The starting design was a 118-residue nanobody that sat against the strands and adjoining loops of an Hsp20/alpha crystallin family protein from Candidatus Lokiarchaeota, using its framework as well as its CDRs.

Target: MALVENEKSKAMQESKTKEEQDEVYYRVFPDMRRRINYEDKKIFIEVSLPGVKKENITLKVLPTWFHLIGRRGHMEYSANQAFGAEVVPEKTKAKYDNGLLEITAYIRDPMDDAKEISL

Starting nanobody: QVQLQESGGGLVQAGGSLRLSCAASGYTSSSWAYGWYRQAPGKEREFVAAITSGGGTDYADSVKGRFTISRDNAKNTVYLQMNSLKPEDTAVYYCAANTLGVNPKDYWGQGTQVTVSS

The predicted pose of the binder on its target:
């Protein structure tokens, strides 16, 4: 019996097992719907992420683009998508419930940066 | 049915420049948006640059001021001008296209290798 060998082997096995359990074998573009409300200057995006837990969703937002990852076991939903207009990243909201991610982005209004000049 | 073909990759010395091209063929639209991504060995694919149909652009912080994305809608081609190249820019560069509309989709090219030597 190699007790000392078992302790070292156990640590190596646990590390390998964790890495293999996190490996992604399948990448899929999720079902997605996009619409724009021009009067309210909002973009709505609905993303179907069946079986993905909220903590396994990563959403990153840029002024023109967003990146979405949702992982479920060895499957990864991945989207790298334009909004279709320039948005304000810090105003973007997301809600996730029952495998449906709802993103609300707000179209940037150049007049928001306008400066009124006194006469 | 849509195909994206990258070209212009190669070997270049640090400080040098390269221009990548991505030609889109098949059924395409001038309303689409395009992006460049890159993946170094052993790393996850990362965002480099994006351009909208209206000409708005975004860049990763690591490439701002050195890389420029542009598009030529008449040729259905997207470009990435890469200046002041560094060894850490070594990667396979991928072109991506986004259909816009009610049900958007991604299309990806096969990639082109860029190698920046010290």
């Amino acid at each position: 019996m190699a007790l000392v060998e078992n302790e070292k082997s156990k640590a190596m096995q646990e590390s390998k097992t964790k890495e293999e359990q996190d490996e992604v074998y399948y990448r899929v573009f999720p079902d997605m719907r996009r619409r724009i409300n021009y009067e309210d200057k909002k973009i709505f995006i609905e993303v179907s992420l069946p079986g993905v837990k909220k903590e396994n969703i990563t959403l990153k937002v840029l002024p023109t683009w967003f990146h979405l990852i949702g992982r479920r076991g060895h499957m990864e939903y991945s989207a790298n998508q334009a909004f279709g207009a320039e948005v304000v990243p810090e105003k973007t909201k997301a809600k996730y419930d029952n495998g449906l991610l709802e993103i609300t982005a707000y179209i940037r209004d150049p007049m928001d940066d306008a400066k009124e000049i006194s006469l | 049915q849509v195909q994206l073909q990258e070209s212009g990759g190669g070997l270049v010395q640090a400080g040098g420049s390269l221009r990548l091209s991505c030609a889109a063929s098949g059924y395409t639209s001038s309303s689409w948006a395009y992006g460049w991504y890159r993946q170094a060995p052993g790393k996850e694919r990362e965002f480099v640059a994006a351009i909208t149909s209206g000409g708005g652009t975004d860049y990763a912080d690591s490439v701002k001021g050195r890389f420029t994305i542009s598009r030529d809608n008449a040729k259905n081609t997207v470009y990435l001008q890469m200046n002041s190249l560094k060894p850490e820019d070594t990667a396979v560069y991928y072109c991506a296209a986004n259909t816009l509309g009610v049900n958007p989709k991604d299309y990806w090219g096969q990639g082109t290798q860029v190698t920046v030597s010290s």

Every structure and outcome here was computed, and no affinity was measured. Numbering is sequential along each chain and follows no antibody scheme.

The binder's Ala33, Tyr37, Phe47 and Ala50 gathered around target Trp65, while its Asp58 hydrogen-bonded to target Thr64. CDR3 lay across two other stretches of the target, Phe29 to Arg34 and Asp-free Asn80 to Gly84. Each trial was built on, and compared with, the best design up to that point, which I'll call the reference.

Trial 1 was K105D, and my guess from the prediction was that it weakened binding greatly. Lys105, in CDR3, had only grazed target Phe29 and Gln81. The variant could not be placed reliably on the target, and those slight earlier contacts did not explain why reversing the charge cost so much. The starting design remained the reference.

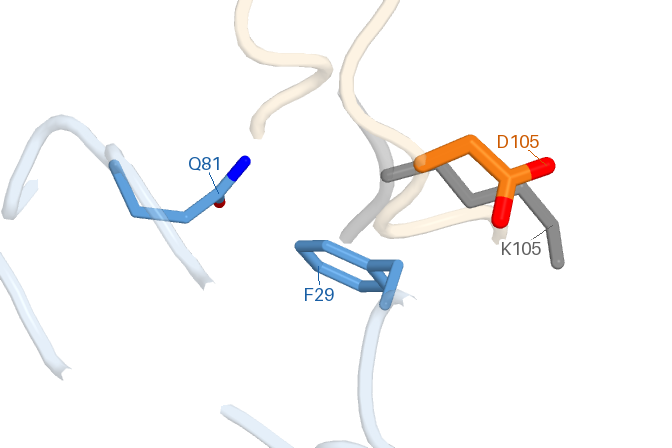
K105D laid onto the earlier pose, with the old side chain in gray, the new one in orange, and target Phe29 and Gln81 in blue. These views use one predicted model apiece and draw its polar contacts as dashes; the text follows the consensus of the predictions, so the two can differ.

Carrying G101F and D106E in trial 2, the binder was predicted to attach more firmly. Phe101 only brushed target Arg34, as the glycine had. Further along CDR3, Glu106 kept the aspartate's contact with target Phe29 and hydrogen bond to Gln81, and also reached target Asn80, resting against it and bonding to its backbone. The extra methylene plausibly supplied that reach, although neither replacement was tested alone. Both went forward.

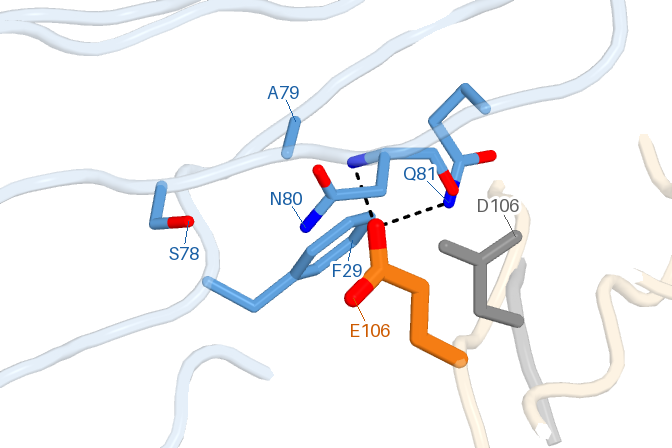
D106E beside target Phe29 and Ser78 to Gln81.

Note on trial 3, N98S with V102E: predicted binding went up. Ser98, in CDR3, stayed against target Trp65 and Gln81 and kept the hydrogen bond to Ala82's backbone. It traded the asparagine's bond to the target's Asn80 backbone for one to Gln81, and settled against Ala82. Glu102 made the same backbone pairing with target Arg34 as valine had, and binder Lys105 gained a backbone hydrogen bond to target Gln81. The credit could not be divided, and both replacements joined the reference.

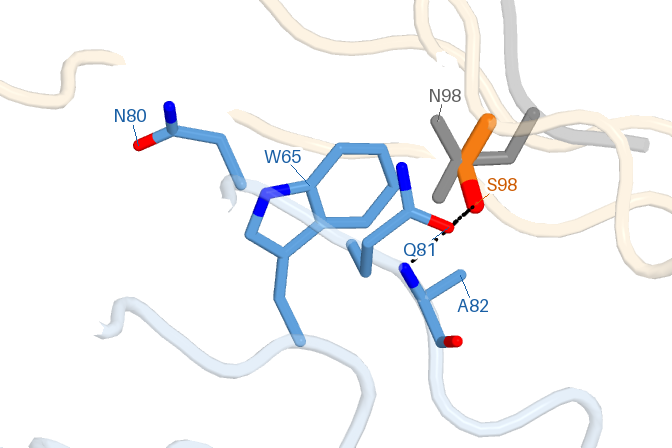
N98S with target Trp65, Asn80, Gln81 and Ala82.

Trial 4 applied K105D to this newer reference, and my reading of the model was that it left binding about unchanged. Aspartate kept the hydrogen bond to target Gln81, which used the binder's backbone and needed no particular side chain. Binder Phe47 also regained contact with target Trp65. The contrast with trial 1 suggested that the cost of a replacement depended on the surrounding loop. Lys105 stayed.

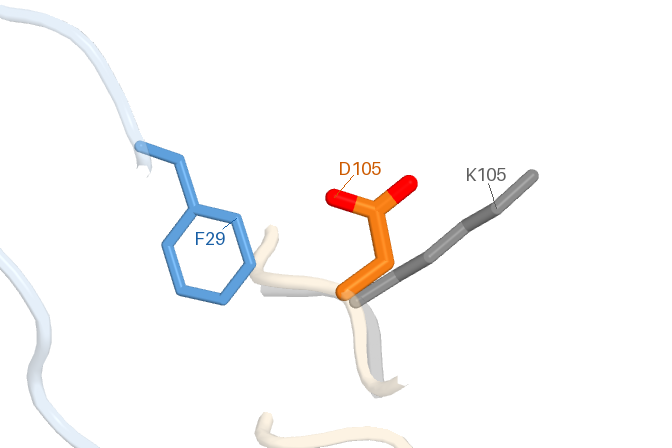
K105D shown with target Phe29.

With Y34R in trial 5, the binder was expected to hold less firmly. Tyr34, in CDR1, had scarcely reached target Trp65, and the same was true of arginine, while binder Tyr37 gained packing against that tryptophan. The contacts did not explain the loss. Perhaps the tyrosine supported the nanobody's own structure, and it was retained.

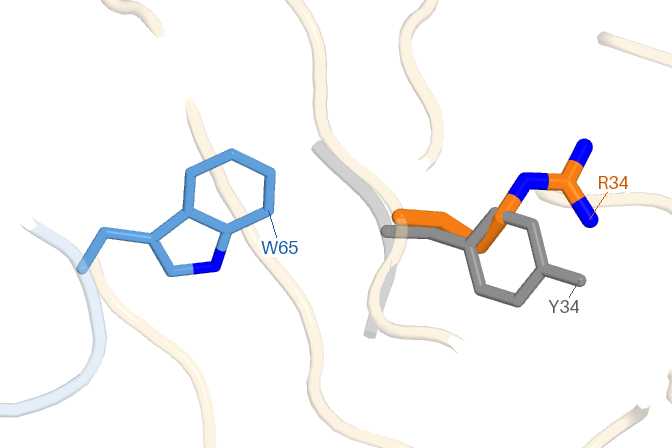
Y34R near target Trp65.

Note on trial 6, Y34L: computed binding went down. Leucine was just as marginal to target Trp65. Binder Tyr37 again leaned on the tryptophan, and binder Lys105 lost its backbone bond to target Gln81. Since an uncharged, hydrophobic residue also fell short, arginine's charge was unlikely to be the whole story. The reference stood.

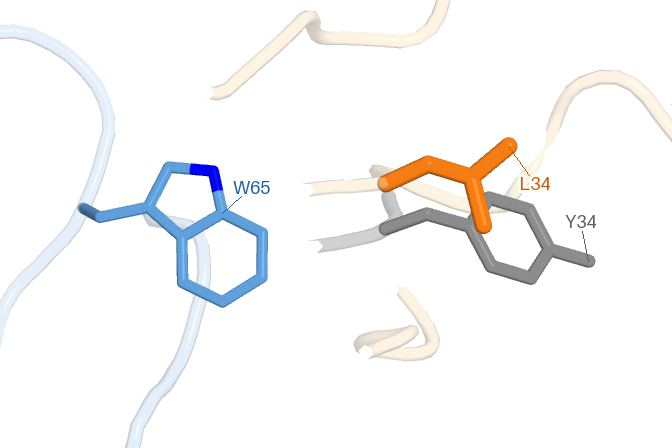
Y34L near target Trp65.

Trial 7 paired Y34H with S98G, and my guess from the modelling was that they weakened binding sharply. His34 remained at the fringe of target Trp65. Gly98 gave up the serine's packing and hydrogen bonds among target Trp65, Gln81 and Ala82, and binder Leu100 came away from target Arg34 and Gly84. Removing a well-connected serine was a plausible cause, but other replacements of Tyr34 had hurt on their own. Neither was kept.

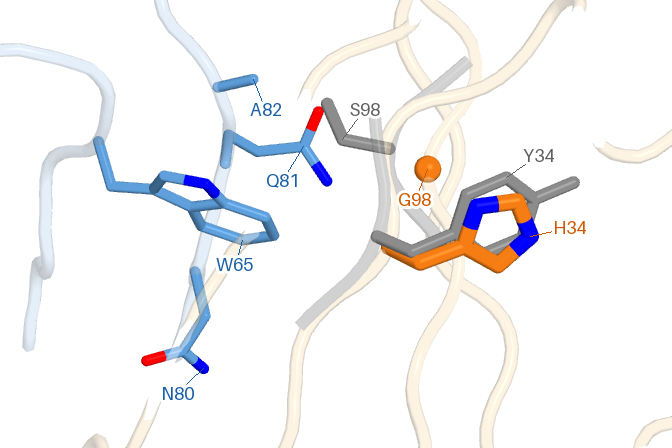
S98G and Y34H with target Trp65 and Asn80 to Ala82.

Carrying D58Y in trial 8, the binder was predicted to attach far less firmly. Asp58, in CDR2, had lain against target Leu62, Pro63 and Thr64, bonding to both the backbone and side chain of the threonine. Tyrosine still touched Pro63 and Thr64 but made neither bond. CDR3 suffered too, losing the links from Lys105 to target Gln81 and from Glu106 to the side chain of target Asn80. A compact carboxylate apparently suited this target loop much better than a large ring, and Asp58 stayed.

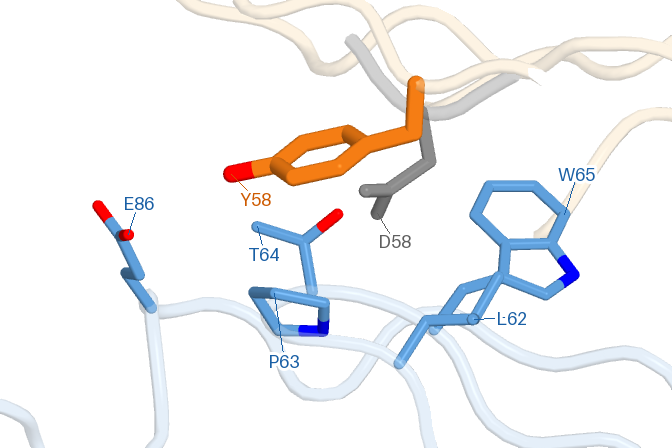
D58Y with target Leu62 to Trp65 and Glu86.

Note on trial 9, A33H with L100E: modelled binding went down. His33, in CDR1, kept alanine's contact with target Trp65 and added Ala82. In CDR3, Leu100 had rested on target Arg34, Ala82 and Gly84 and bonded to Arg34 through its backbone, whereas glutamate merely skimmed the arginine and formed no salt bridge. Binder Glu44 also ended up near the like-charged target Glu20. The harm could not be assigned to one replacement, and both were dropped.

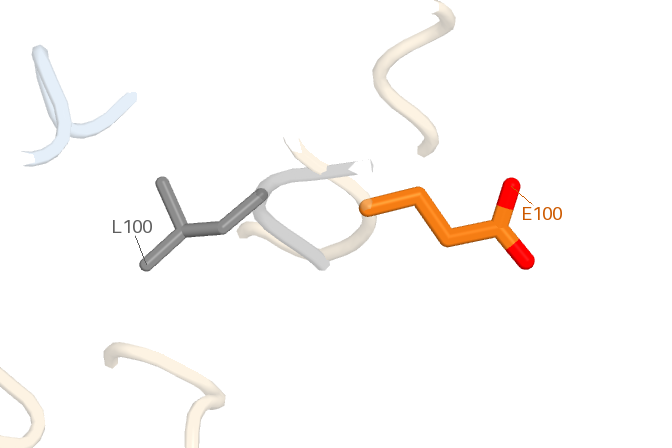
L100E, with the old binder laid onto the new pose and no target residue close enough to draw.

Trial 10 combined L100I and F101L, and I took the prediction to mean that binding was roughly unchanged. Ile100 held on to target Ala82 and Gly84 but lost the packing and hydrogen bond with Arg34. Leu101, like the phenylalanine, hardly met that arginine. This part of CDR3 seemed to tolerate some reshuffling of hydrophobic side chains, but the reference stayed as it was.

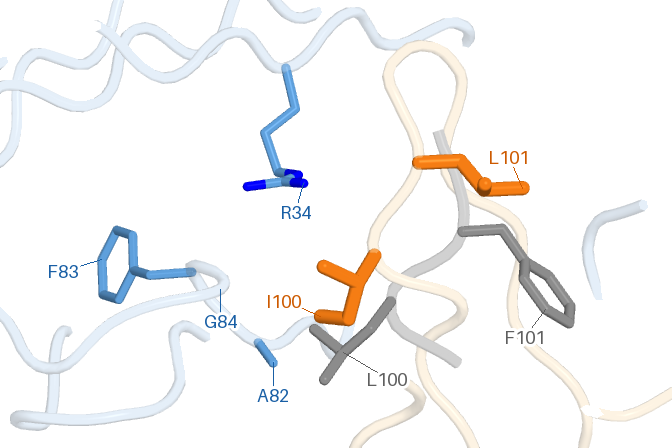
L100I and F101L with target Arg34 and Ala82 to Gly84.

With A50W in trial 11, the binder was expected to attach far more weakly. Ala50, in CDR2, had pressed its methyl group directly against target Trp65. The variant gave no dependable pose, so I could only infer that an indole was too bulky for a spot where the target's own tryptophan had to fit. Alanine was retained.

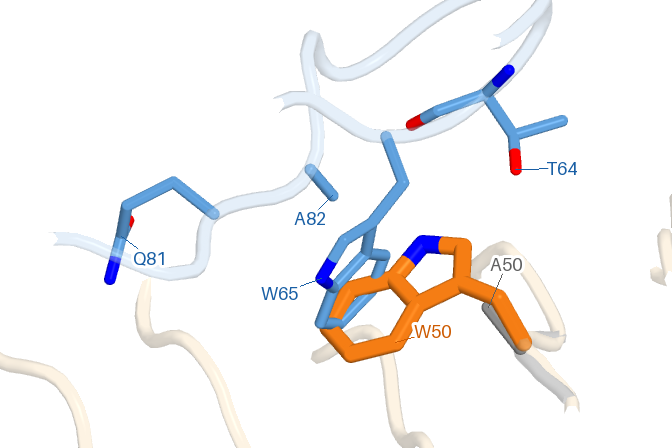
A50W laid onto the earlier pose, with target Thr64, Trp65, Gln81 and Ala82.

Note on trial 12, E106I: predicted binding fell steeply. In the reference, Glu106 lay along target Phe29, Ala79 and Asn80 and hydrogen-bonded to Asn80 and Gln81. With isoleucine, the binder's position became uncertain. A branched hydrocarbon side chain cannot accept hydrogen bonds, so the result suggested that this site needed polar chemistry as well as packing. Glu106 stayed.

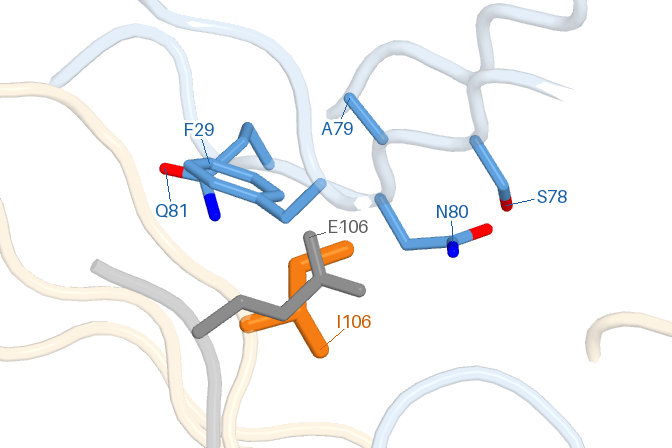
E106I laid onto the earlier pose, with target Phe29 and Ser78 to Gln81.

Trial 13 brought S98N and E102T, and my guess from the computation was that they weakened binding. Asn98 returned to its original bonds with the backbone of target Asn80 and Ala82, giving up serine's bond to Gln81. Thr102 preserved the backbone pairing with target Arg34. Binder Lys105 lost its bond to target Gln81, and binder Glu106 left target Ala79. This largely mirrored trial 3 and was consistent with serine fitting better, but position 102 had changed both times. The reference was kept.

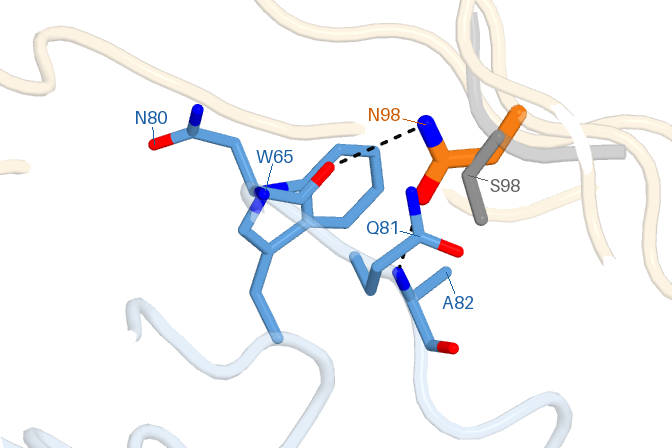
S98N with target Trp65, Asn80, Gln81 and Ala82.

Carrying Y34W and E106S in trial 14, the binder was modelled as attaching much less firmly. No trustworthy arrangement of the complex emerged. Serine was probably too short to reproduce glutamate's bonds to target Asn80 and Gln81, while tryptophan replaced a tyrosine that had been sensitive despite its faint contact with target Trp65. Either could have contributed, and neither went forward.

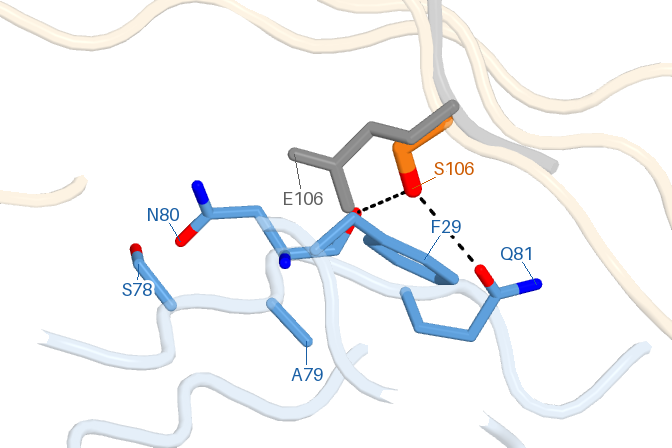
E106S with target Phe29 and Ser78 to Gln81.

Note on trial 15, S98R with L100G: expected binding dropped a long way. Again the complex was too uncertain to read new contacts from. Arginine may have overfilled the space serine occupied among target Trp65, Gln81 and Ala82, while glycine removed the side chain that had met target Arg34, Ala82 and Gly84. This trial could not separate the effects, and the pair was discarded.

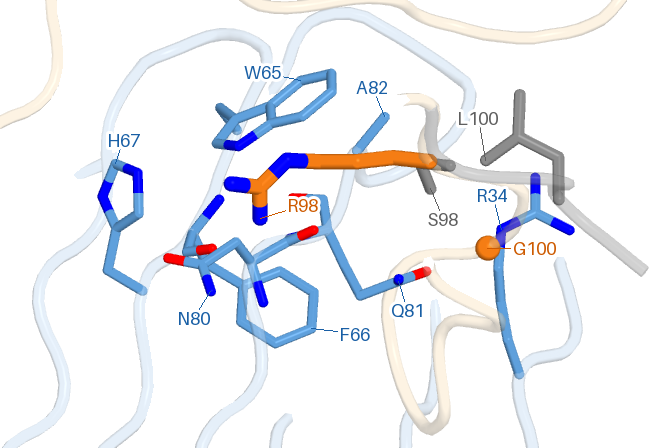
S98R and L100G laid onto the earlier pose, with target Arg34, Trp65 to His67 and Asn80 to Ala82.

Trial 16 was Y34K, and my reading of the prediction was that it weakened binding. Lysine, like tyrosine, made little contact with target Trp65. Binder Tyr37 exchanged its hydrogen bond to that tryptophan for packing, and binder Lys105 and Glu106 lost bonds to target Gln81 and Asn80, respectively. These distant changes fitted an indirect, supporting role for Tyr34, which stayed.

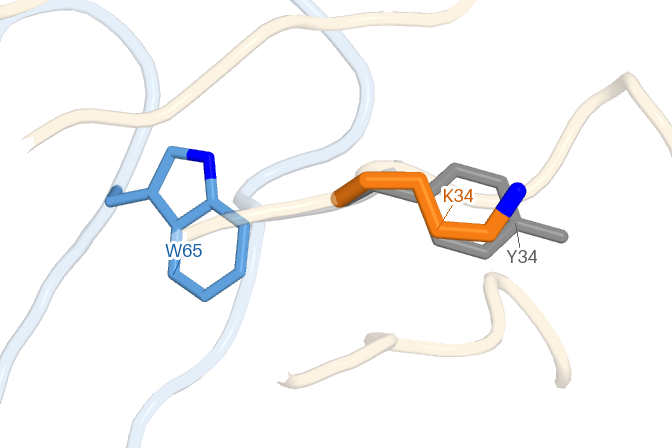
Y34K near target Trp65.

With L100G alone in trial 17, the binder was predicted to attach more firmly. Gly100 gave up leucine's packing but kept the backbone hydrogen bond to target Arg34. Its neighbor Phe101 now lay along target Arg34, Arg35 and Ile36 and made its own backbone bond to Arg34, while binder Phe47 regained target Trp65. Glycine's flexibility probably let the loop settle against that strand. The result also pointed to S98R, alone or in combination, as the trouble in trial 15. This variant became the reference.

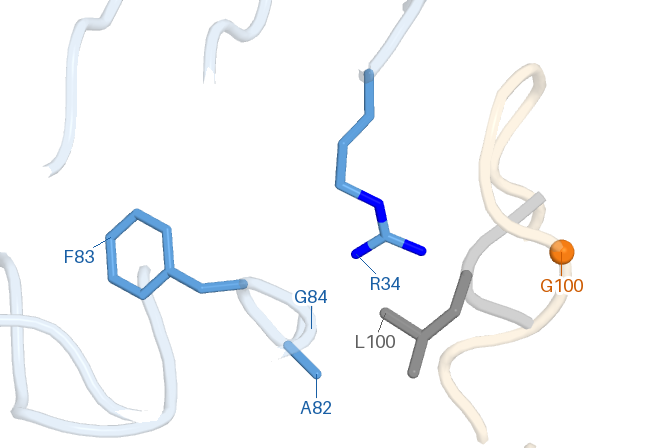
L100G with target Arg34, Ala82, Phe83 and Gly84.

Note on trial 18, F101Q with P104W: computed binding went far down. Gln101 kept target Arg34 but lost Arg35 and Ile36. Trp104 retained proline's contacts with target Met32 to Arg34 and added Phe29 and Gln81. However, binder Gly100 switched its backbone bond from target Arg34 to Gln81, and binder Glu102 lost its backbone pairing with Arg34. I inferred that the added bulk did not make up for loosening the loop from the strand, though either replacement could have been responsible. Neither was kept.

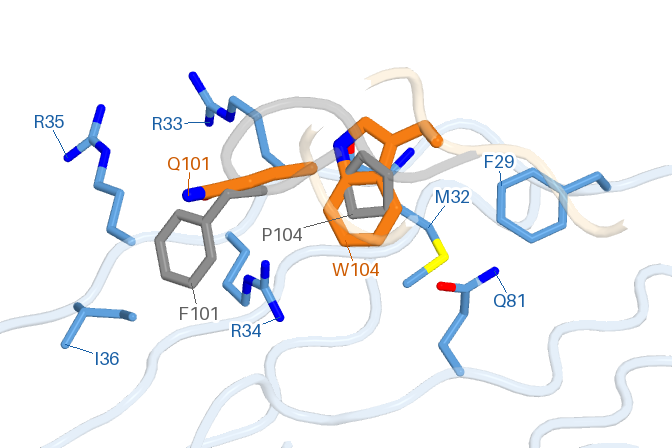
P104W and F101Q with target Phe29, Met32 to Ile36 and Gln81.

The best design overall came from trial 17 and carried N98S, L100G, G101F, V102E and D106E, all in CDR3. It was predicted to bind far better than the start, with a confidently modelled interface.

Final nanobody: QVQLQESGGGLVQAGGSLRLSCAASGYTSSSWAYGWYRQAPGKEREFVAAITSGGGTDYADSVKGRFTISRDNAKNTVYLQMNSLKPEDTAVYYCAASTGFENPKEYWGQGTQVTVSS

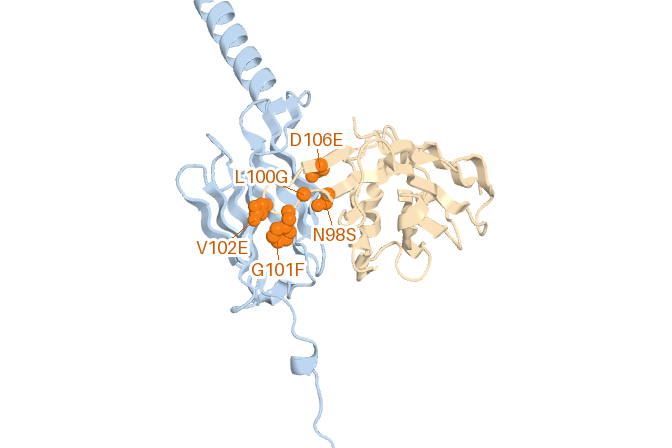
The whole final complex, with the target in pale blue, the binder in pale orange and side chains that differ from the start as orange spheres.

Taken together, the predictions favored a binder that enclosed target Trp65 while leaving it room. The binder's aromatic Tyr37 and Phe47 and small Ala33 and Ala50 did that job, although only position 50 was tested alone. Beside them, the target loop around Thr64 favored the short, hydrogen-bonding Asp58 over tyrosine.

Along target Asn80 to Ala82, the preferred binder side chains were polar and of suitable length: a small serine at 98 and a longer glutamate at 106. Along target Met32 to Ile36, the predictions favored backbone hydrogen bonds to Arg34, made by a loop with a flexible Gly100, a hydrophobic Phe101 and a compact Pro104. Binder Glu102 bonded through its backbone, so a need for its charge was not established.

The predictions argued against bulk at binder positions 50 and 58, and probably 98, against a hydrophobic residue in place of Glu106, and against changes that pulled the CDR3 backbone off target Arg34. They also favored leaving binder Tyr34 alone: it hardly touched the target, yet every variant that replaced it was predicted to bind less well.